# Shaping a minibinder against Cmr5

The starting design was a 66-residue minibinder, modelled with three helices against Cmr5, a CRISPR type III-B/RAMP module-associated protein from Halanaerobiales. All structures and binding effects described here were computed, and none was measured.

Target sequence: MENKNVSLQISAYSYKCITEISDKKYKAKYKTIAKKLGQMILKNGLIQTLVFLHSKNKDEHKQLIKHLVKWWEKTSRLDGSLVTKEIDYEDEEMSTANQKALEKVTQLSSKNYKLYTKESLKLSIWLARLADGMIADEE

Starting binder: DEERERRRRQRFYRNGKRLLVLAVERGLISERFAEYMLEFLRAEADGDEDDDIDDDEFLNFPDSPQ

Predicted structure:
Amino acid sequence: MENKNVSLQISAYSYKCITEISDKKYKAKYKTIAKKLGQMILKNGLIQTLVFLHSKNKDEHKQLIKHLVKWWEKTSRLDGSLVTKEIDYEDEEMSTANQKALEKVTQLSSKNYKLYTKESLKLSIWLARLADGMIADEE
Amino acid sequence: DEERERRRRQRFYRNGKRLLVLAVERGLISERFAEYMLEFLRAEADGDEDDDIDDDEFLNFPDSPQ
Repeated sequence: MENKNVSLQISAYSYKCITEISDKKYKAKYKTIAKKLGQMILKNGLIQTLVFLHSKNKDEHKQLIKHLVKWWEKTSRLDGSLVTKEIDYEDEEMSTANQKALEKVTQLSSKNYKLYTKESLKLSIWLARLADGMIADEE
Repeated sequence: DEERERRRRQRFYRNGKRLLVLAVERGLISERFAEYMLEFLRAEADGDEDDDIDDDEFLNFPDSPQ
């Protein structure tokens, strides 16, 4: 039975994410990658997608990874501490914190890795919808 | 200075390679995919922004059973 409180949490969280990047010069690029995120995860897998985003190392990619990691920390559908316990985005450069998170993802049990993948797919749908509705394309 | 920036880029490469190795060891990615991504990690570490992989190329990367 689906928990309506968690559904409200993911929509509110996604709205916060899109609002946060709406005044950034990279917002159109973030929109582009956010709209492809779900397809990337479905086609290639979670860690492959994360490594791709990380290797690009642009502001939009770093921010998208952070948005995923912070959702894993927040949602009641995961034990986010498996990944986020030793990470502090306020005390570390974003790429360094993202690196630590991704290393922890490689250490997840098979069961938890599948749960993280499922949650990331759920978030990707919301991020894509809200980015599409809230962020203008570059002219 | 330039040496400090070079050290930062080298650290990024080492950390990315470590991530790829861990993922291969856990069976999460193939060695073929890891080799593919290593080339892009090297390019980013060298500051080569002209040969960046695009999103559509990644989407079409075969996670092939070959």

The binder's first helix lay along the target's Val51, Leu102, Glu103 and Thr106. A loop crossed target Gln48, the second helix followed target Phe52 and Ser55, and the third covered the target face from Lys36 to Asn44. Each candidate was compared with the reference, the best design up to that point, which was initially this starting binder.

## The third helix and the Gln48 crossing

The first candidate carried R11K+D55P. Binder Arg11 had no lasting contact, while Asp55 touched target Met40 and formed a salt bridge with target Lys36. Modelling placed the pair level with the reference, which stayed. Lys11 remained unengaged, and Pro55 still touched Lys36 without the charge pairing. A new salt bridge from binder Asp50 to target Lys56 may have compensated.

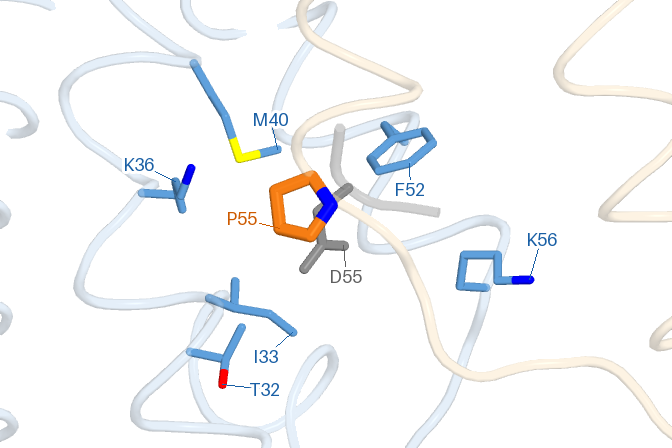
D55P near target Lys36 and Met40, with the old side chain gray, the new one orange and target residues blue. Only one of the repeated predictions is pictured each time, with dashes for its possible hydrogen bonds; some don't hold up in repeat predictions, and the text doesn't count them.

Next came I29K+F58Y. Binder Ile29 rested on target Gln48, and Phe58 sat among target Met40, Asn44, Gln48, Thr49 and Phe52. With these mutations, predicted affinity fell. The binder had no reliable placement, so neither the new contacts nor the responsible mutation could be identified.

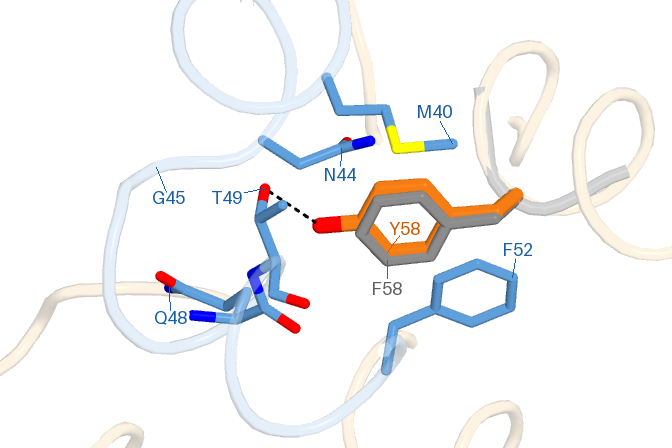
F58Y among target Met40, Asn44, Gln48, Thr49 and Phe52.

In F12L+L59K, the original Phe12 touched target His54 and Asn57, while Leu59 touched target Gln39 and Met40 and made a backbone hydrogen bond to target Lys43. The pair had little effect on predicted binding and was set aside. Leu12 kept only Asn57, and Lys59 merely grazed Lys43, although binder Glu44 gained a salt bridge to target Lys56.

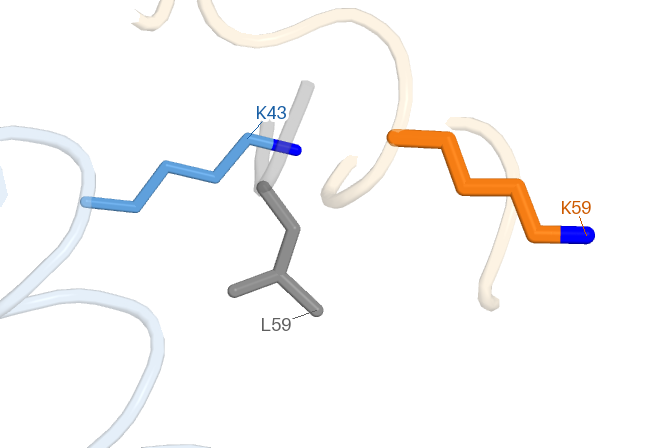
L59K near target Lys43, with the old binder laid onto the new pose.

I29R changed only the isoleucine against target Gln48. The takeaway was that predicted binding deteriorated. No dependable pose emerged, suggesting that a long, charged side chain was hard to accommodate at this crossing.

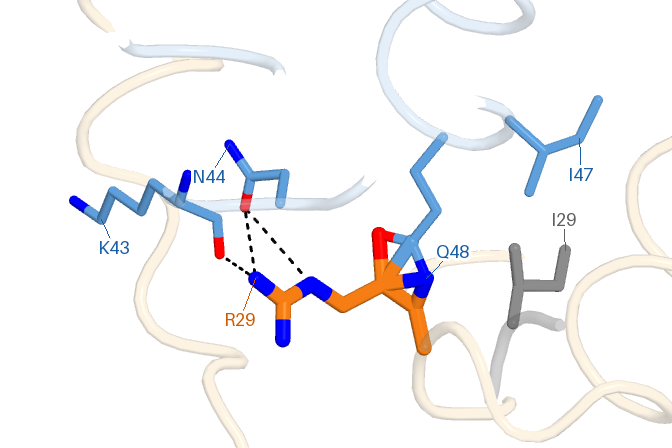
I29R near target Lys43, Asn44, Ile47 and Gln48.

## Along the first two helices

F12Y added a hydroxyl to the ring beside target His54 and Asn57. The calculation put it about even with the reference, so it was not kept. Like leucine, tyrosine retained only Asn57, which suggested that the His54 contact was dispensable.

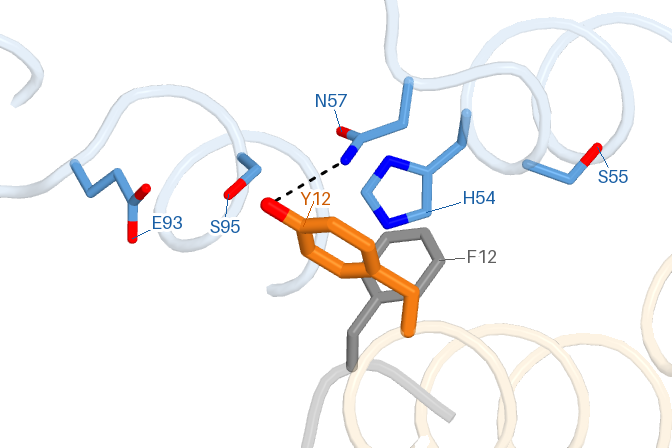
F12Y beside target His54, Ser55 and Asn57.

N15S+L22S+E44L altered Asn15, which touched target Gln99 with a backbone hydrogen bond; Leu22, which lay against target Glu103 and Thr106; and Glu44, which hydrogen-bonded to target Asn57. The modified binder's expected affinity dropped. Its position became uncertain, perhaps because packing and polar contacts were removed together.

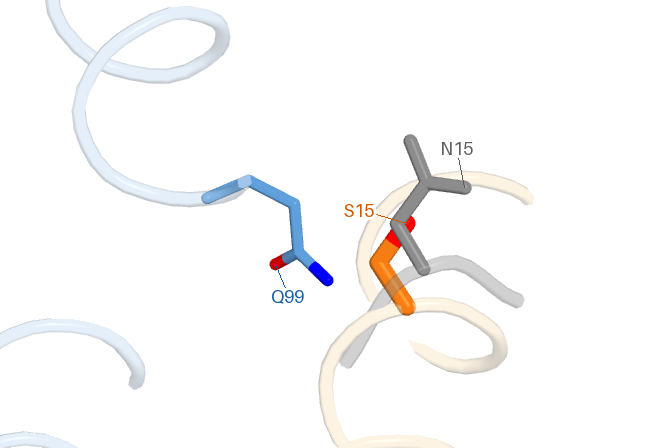
N15S beside target Gln99.

L19F+E44F+E49D replaced Leu19, nestled among target Val51, Leu102 and Glu103, along with the same Glu44 and with Glu49, which only brushed target Lys58. Together they impaired predicted binding. There was no trustworthy pose to inspect. A ring might have fitted poorly in the leucine's place, but that change was not isolated.

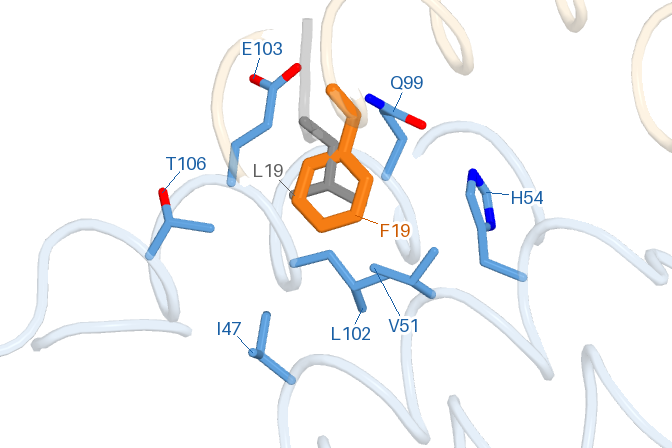
L19F among target Val51, Leu102, Glu103 and Thr106.

A23E replaced an alanine lightly touching target Ile47 and Thr106. The upshot was weaker predicted binding, again without a settled pose. A larger, charged side chain probably suited this close, largely nonpolar spot poorly.

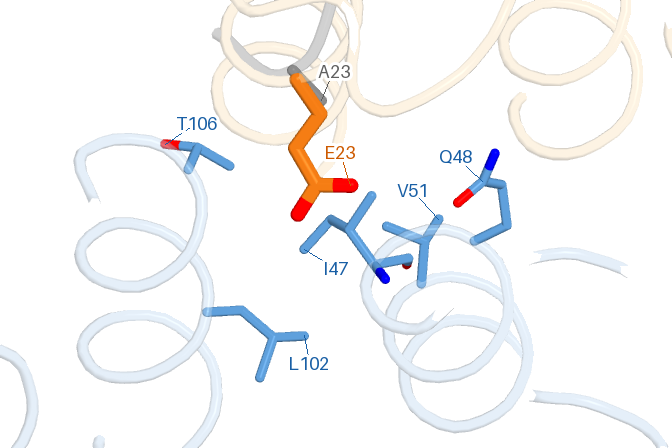
A23E near target Ile47, Val51 and Thr106, with the variant laid onto the earlier design's pose.

F40W enlarged a second-helix ring that just reached target Ser55. Modelling ranked it alongside the reference, which remained in place. Tryptophan found no steady contact, so the extra surface apparently went unused.

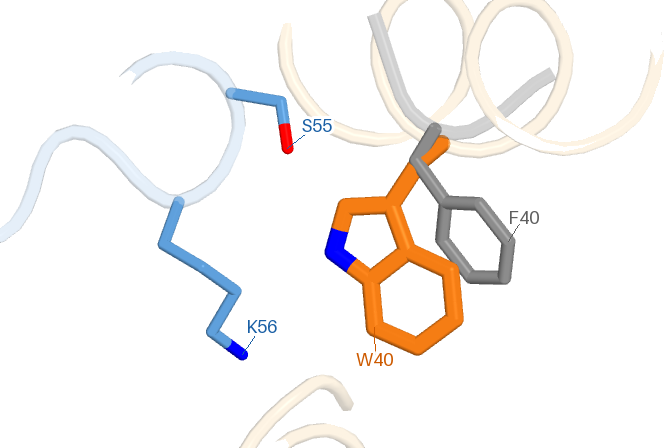
F40W beside target Ser55 and Lys56.

## The loops and the target's Lys56 edge

I29K was then tried alone, replacing the isoleucine on target Gln48. Predicted affinity declined, and the binder could not be placed reliably. This echoed arginine and showed that lysine alone could account for the earlier I29K+F58Y result, leaving tyrosine at 58 unresolved.

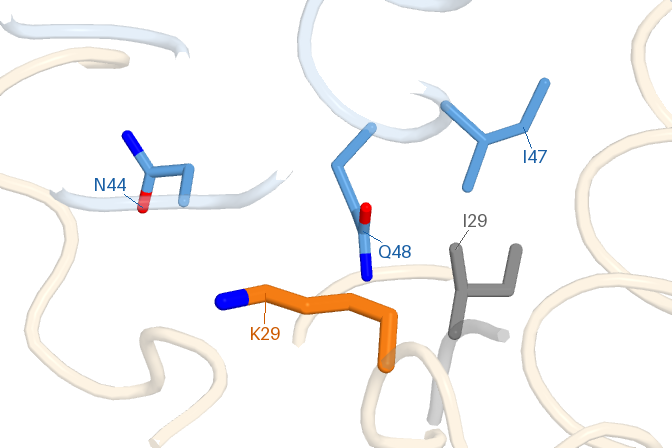
I29K near target Asn44, Ile47 and Gln48.

N15D+E44K changed the asparagine beside target Gln99 and the glutamate bonded to target Asn57. The pair greatly improved predicted binding and became the reference. Asp15 kept the Gln99 contacts, while Lys44 hydrogen-bonded to the backbone of target Lys56. Lysine can donate to the carbonyls exposed at a helix end, as charged glutamate cannot. That was a plausible explanation, although the two mutations were never separated.

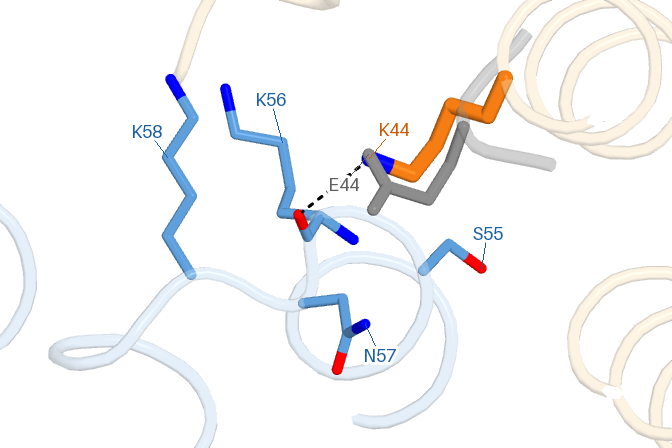
E44K beside target Ser55, Lys56 and Asn57.

D54T altered a loop aspartate in glancing contact with target Phe52 and Lys56. Here predicted binding improved, and the mutation was carried forward. Threonine touched the same residues just as lightly, so the contacts did not explain the gain.

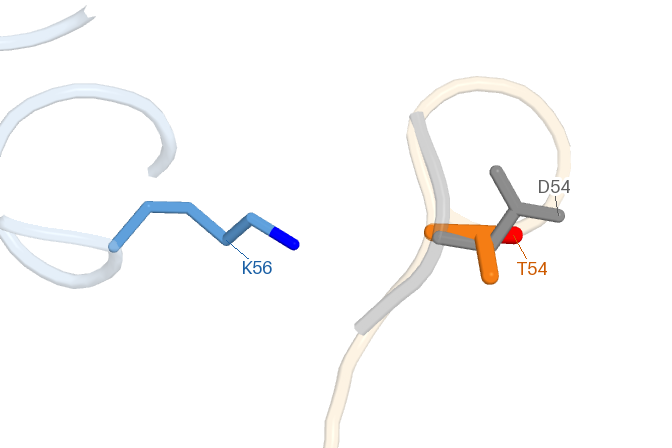
D54T near target Lys56.

L19M+L59M replaced the leucine among target Val51, Leu102 and Glu103 and the leucine by target Gln39, Met40 and Lys43. Modelling put this candidate far below the reference. Met19 lost Glu103, Met59 lost the Lys43 hydrogen bond, and binder Leu22 slipped off target Thr106. Leucine's branched shape may have helped seat the first helix, which would also fit the earlier Phe19 candidate.

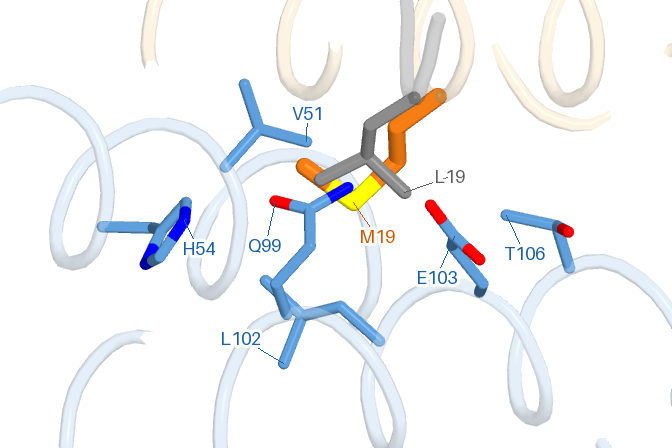
L19M among target Val51, Leu102, Glu103 and Thr106.

## The target's central helix

F33Y+F40H+L41F remodelled the second helix, where Phe33 touched target Gln48 and Val51, Phe40 touched target Ser55 and Lys56, and Leu41 touched Ser55. Computed affinity went down. Tyr33 hydrogen-bonded to the Gln48 backbone and His40 to Ser55, while Phe41 reached target Val51 and His54. However, Tyr33 lost Val51 and His40 lost Lys56. The new hydrogen bonds may not have repaid the cost of taking polar groups out of water.

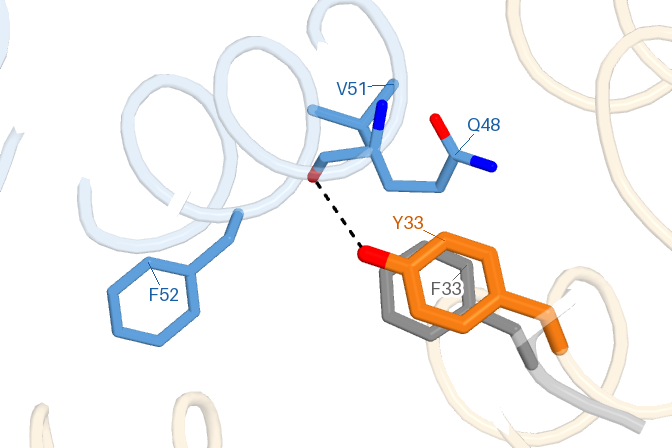
F33Y beside target Gln48, Val51 and Phe52.

F12H+I29A+F40Y changed Phe12, now against target His54, Ser55 and Asn57; Ile29, on target Gln48; and Phe40, on Ser55 and target Lys56. The trio strengthened predicted binding and became the reference. His12 hydrogen-bonded to the Ser55 backbone, while Ala29 and Tyr40 preserved their predecessors' contacts. Binder Leu20 and Ala23 settled against target Val51 and Ile47, respectively. A smaller residue at 29 may have allowed closer seating, though the credit belonged to all three together.

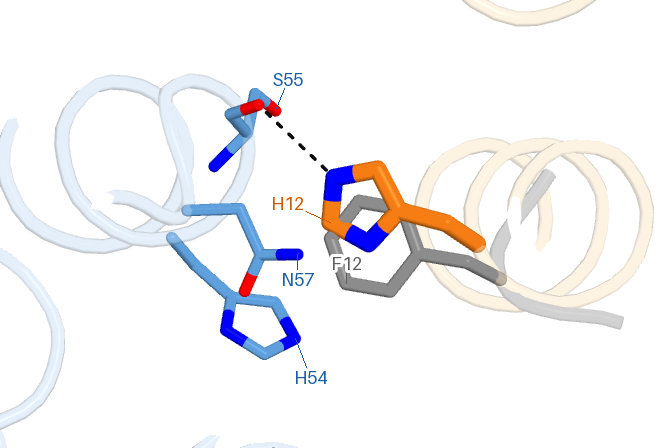
F12H beside target His54, Ser55 and Asn57.

## The tail and the interface margins

In D51Y+L59M+P62N, the original Asp51 and Pro62 had no steady partners, and Leu59 lay by target Gln39, Met40 and Lys43. The result was better predicted binding, and all three mutations were kept. Tyr51 remained unengaged, but Met59 reached target Lys36, and both Met59 and Asn62 made backbone hydrogen bonds to target Asn44. Binder Asp63 added one to target Gln48. Removing proline may have freed the tail to lie against the target. Methionine's acceptability here also made Met19 the likelier culprit in L19M+L59M.

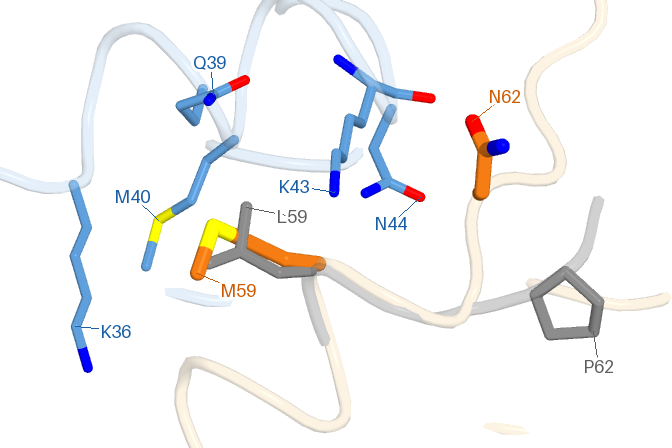
L59M+P62N near target Lys36, Gln39, Met40, Lys43 and Asn44.

R8Y+K44W replaced Arg8, which had no regular partner, and Lys44, by then hydrogen-bonded to the backbones of target Ser55 and Lys56. The prediction was roughly level with the reference, which was retained. Trp44 only skimmed target Lys56 and Asn57, while Tyr8 hydrogen-bonded to Asn57. One bond may have offset the loss of others, so lysine at 44 was not indispensable in this setting.

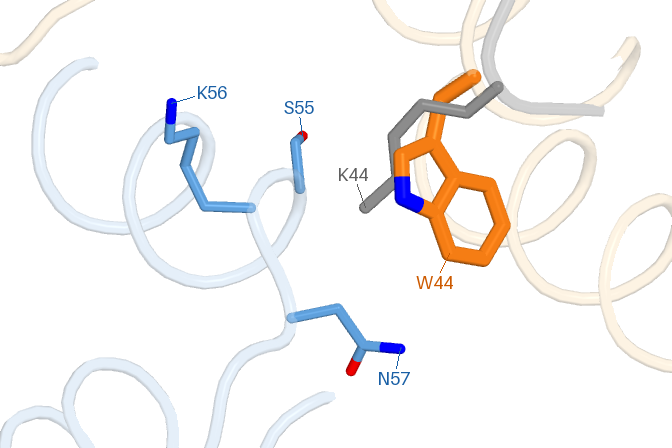
K44W beside target Ser55, Lys56 and Asn57.

L28Y+M37L+F58N changed Leu28, against target Thr106 and Tyr113; Met37, against target Phe52; and Phe58, in the target hollow between Met40 and Phe52. Predicted affinity fell sharply. Tyr28 added hydrogen bonds to the target backbone at Leu108, Ser109 and Ser110, and Leu37 broadened its contacts, but Asn58 only grazed target Lys43. Emptying the hollow was the likeliest cause, although binder Lys44 also lost its hydrogen bonds.

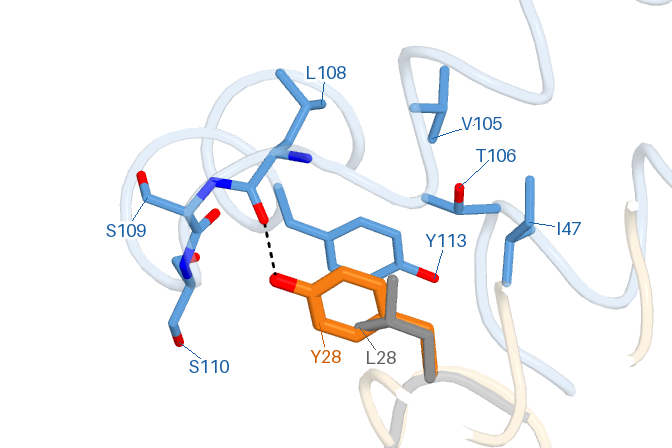
L28Y near target Thr106, Leu108, Ser109, Ser110 and Tyr113.

## What the predictions favor

The best design carried F12H+N15D+I29A+F40Y+E44K+D51Y+D54T+L59M+P62N. Its predicted binding was far better than the start's, and its interface was modelled with confidence.

Final binder: DEERERRRRQRHYRDGKRLLVLAVERGLASERFAEYMLEYLRAKADGDEDYDITDDEFMNFNDSPQ

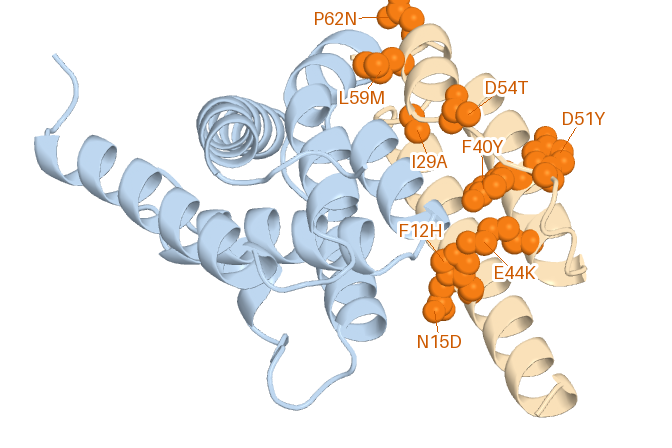
The whole final complex, with the target pale blue, the binder pale orange and side chains that differ from the start as orange spheres.

The predictions favored a nonpolar core, with binder Leu19 against target Val51 and Leu102, Phe33 against target Gln48 and Val51, and Phe58 between target Met40 and Phe52. Alanine suited binder positions 23 and 29, beside target Ile47 and Gln48.

Around that core, they favored hydrogen-bond donors at binder positions 12 and 44, facing the target's Ser55 and Lys56 backbone, and a tail able to bond with target Asn44 and Gln48. Salt bridges persisted from binder Arg18 to target Glu103 and from binder aspartates to target Lys36 and Lys56. Threonine was preferred at binder position 54, for reasons that remained unclear.

The clearest things to avoid were glutamate at binder position 23 and long, positively charged side chains at 29. With less certainty, since these changes came in groups, the predictions also argued against replacing Leu19 or giving up the aromatic ring at 58, even when new hydrogen bonds appeared elsewhere.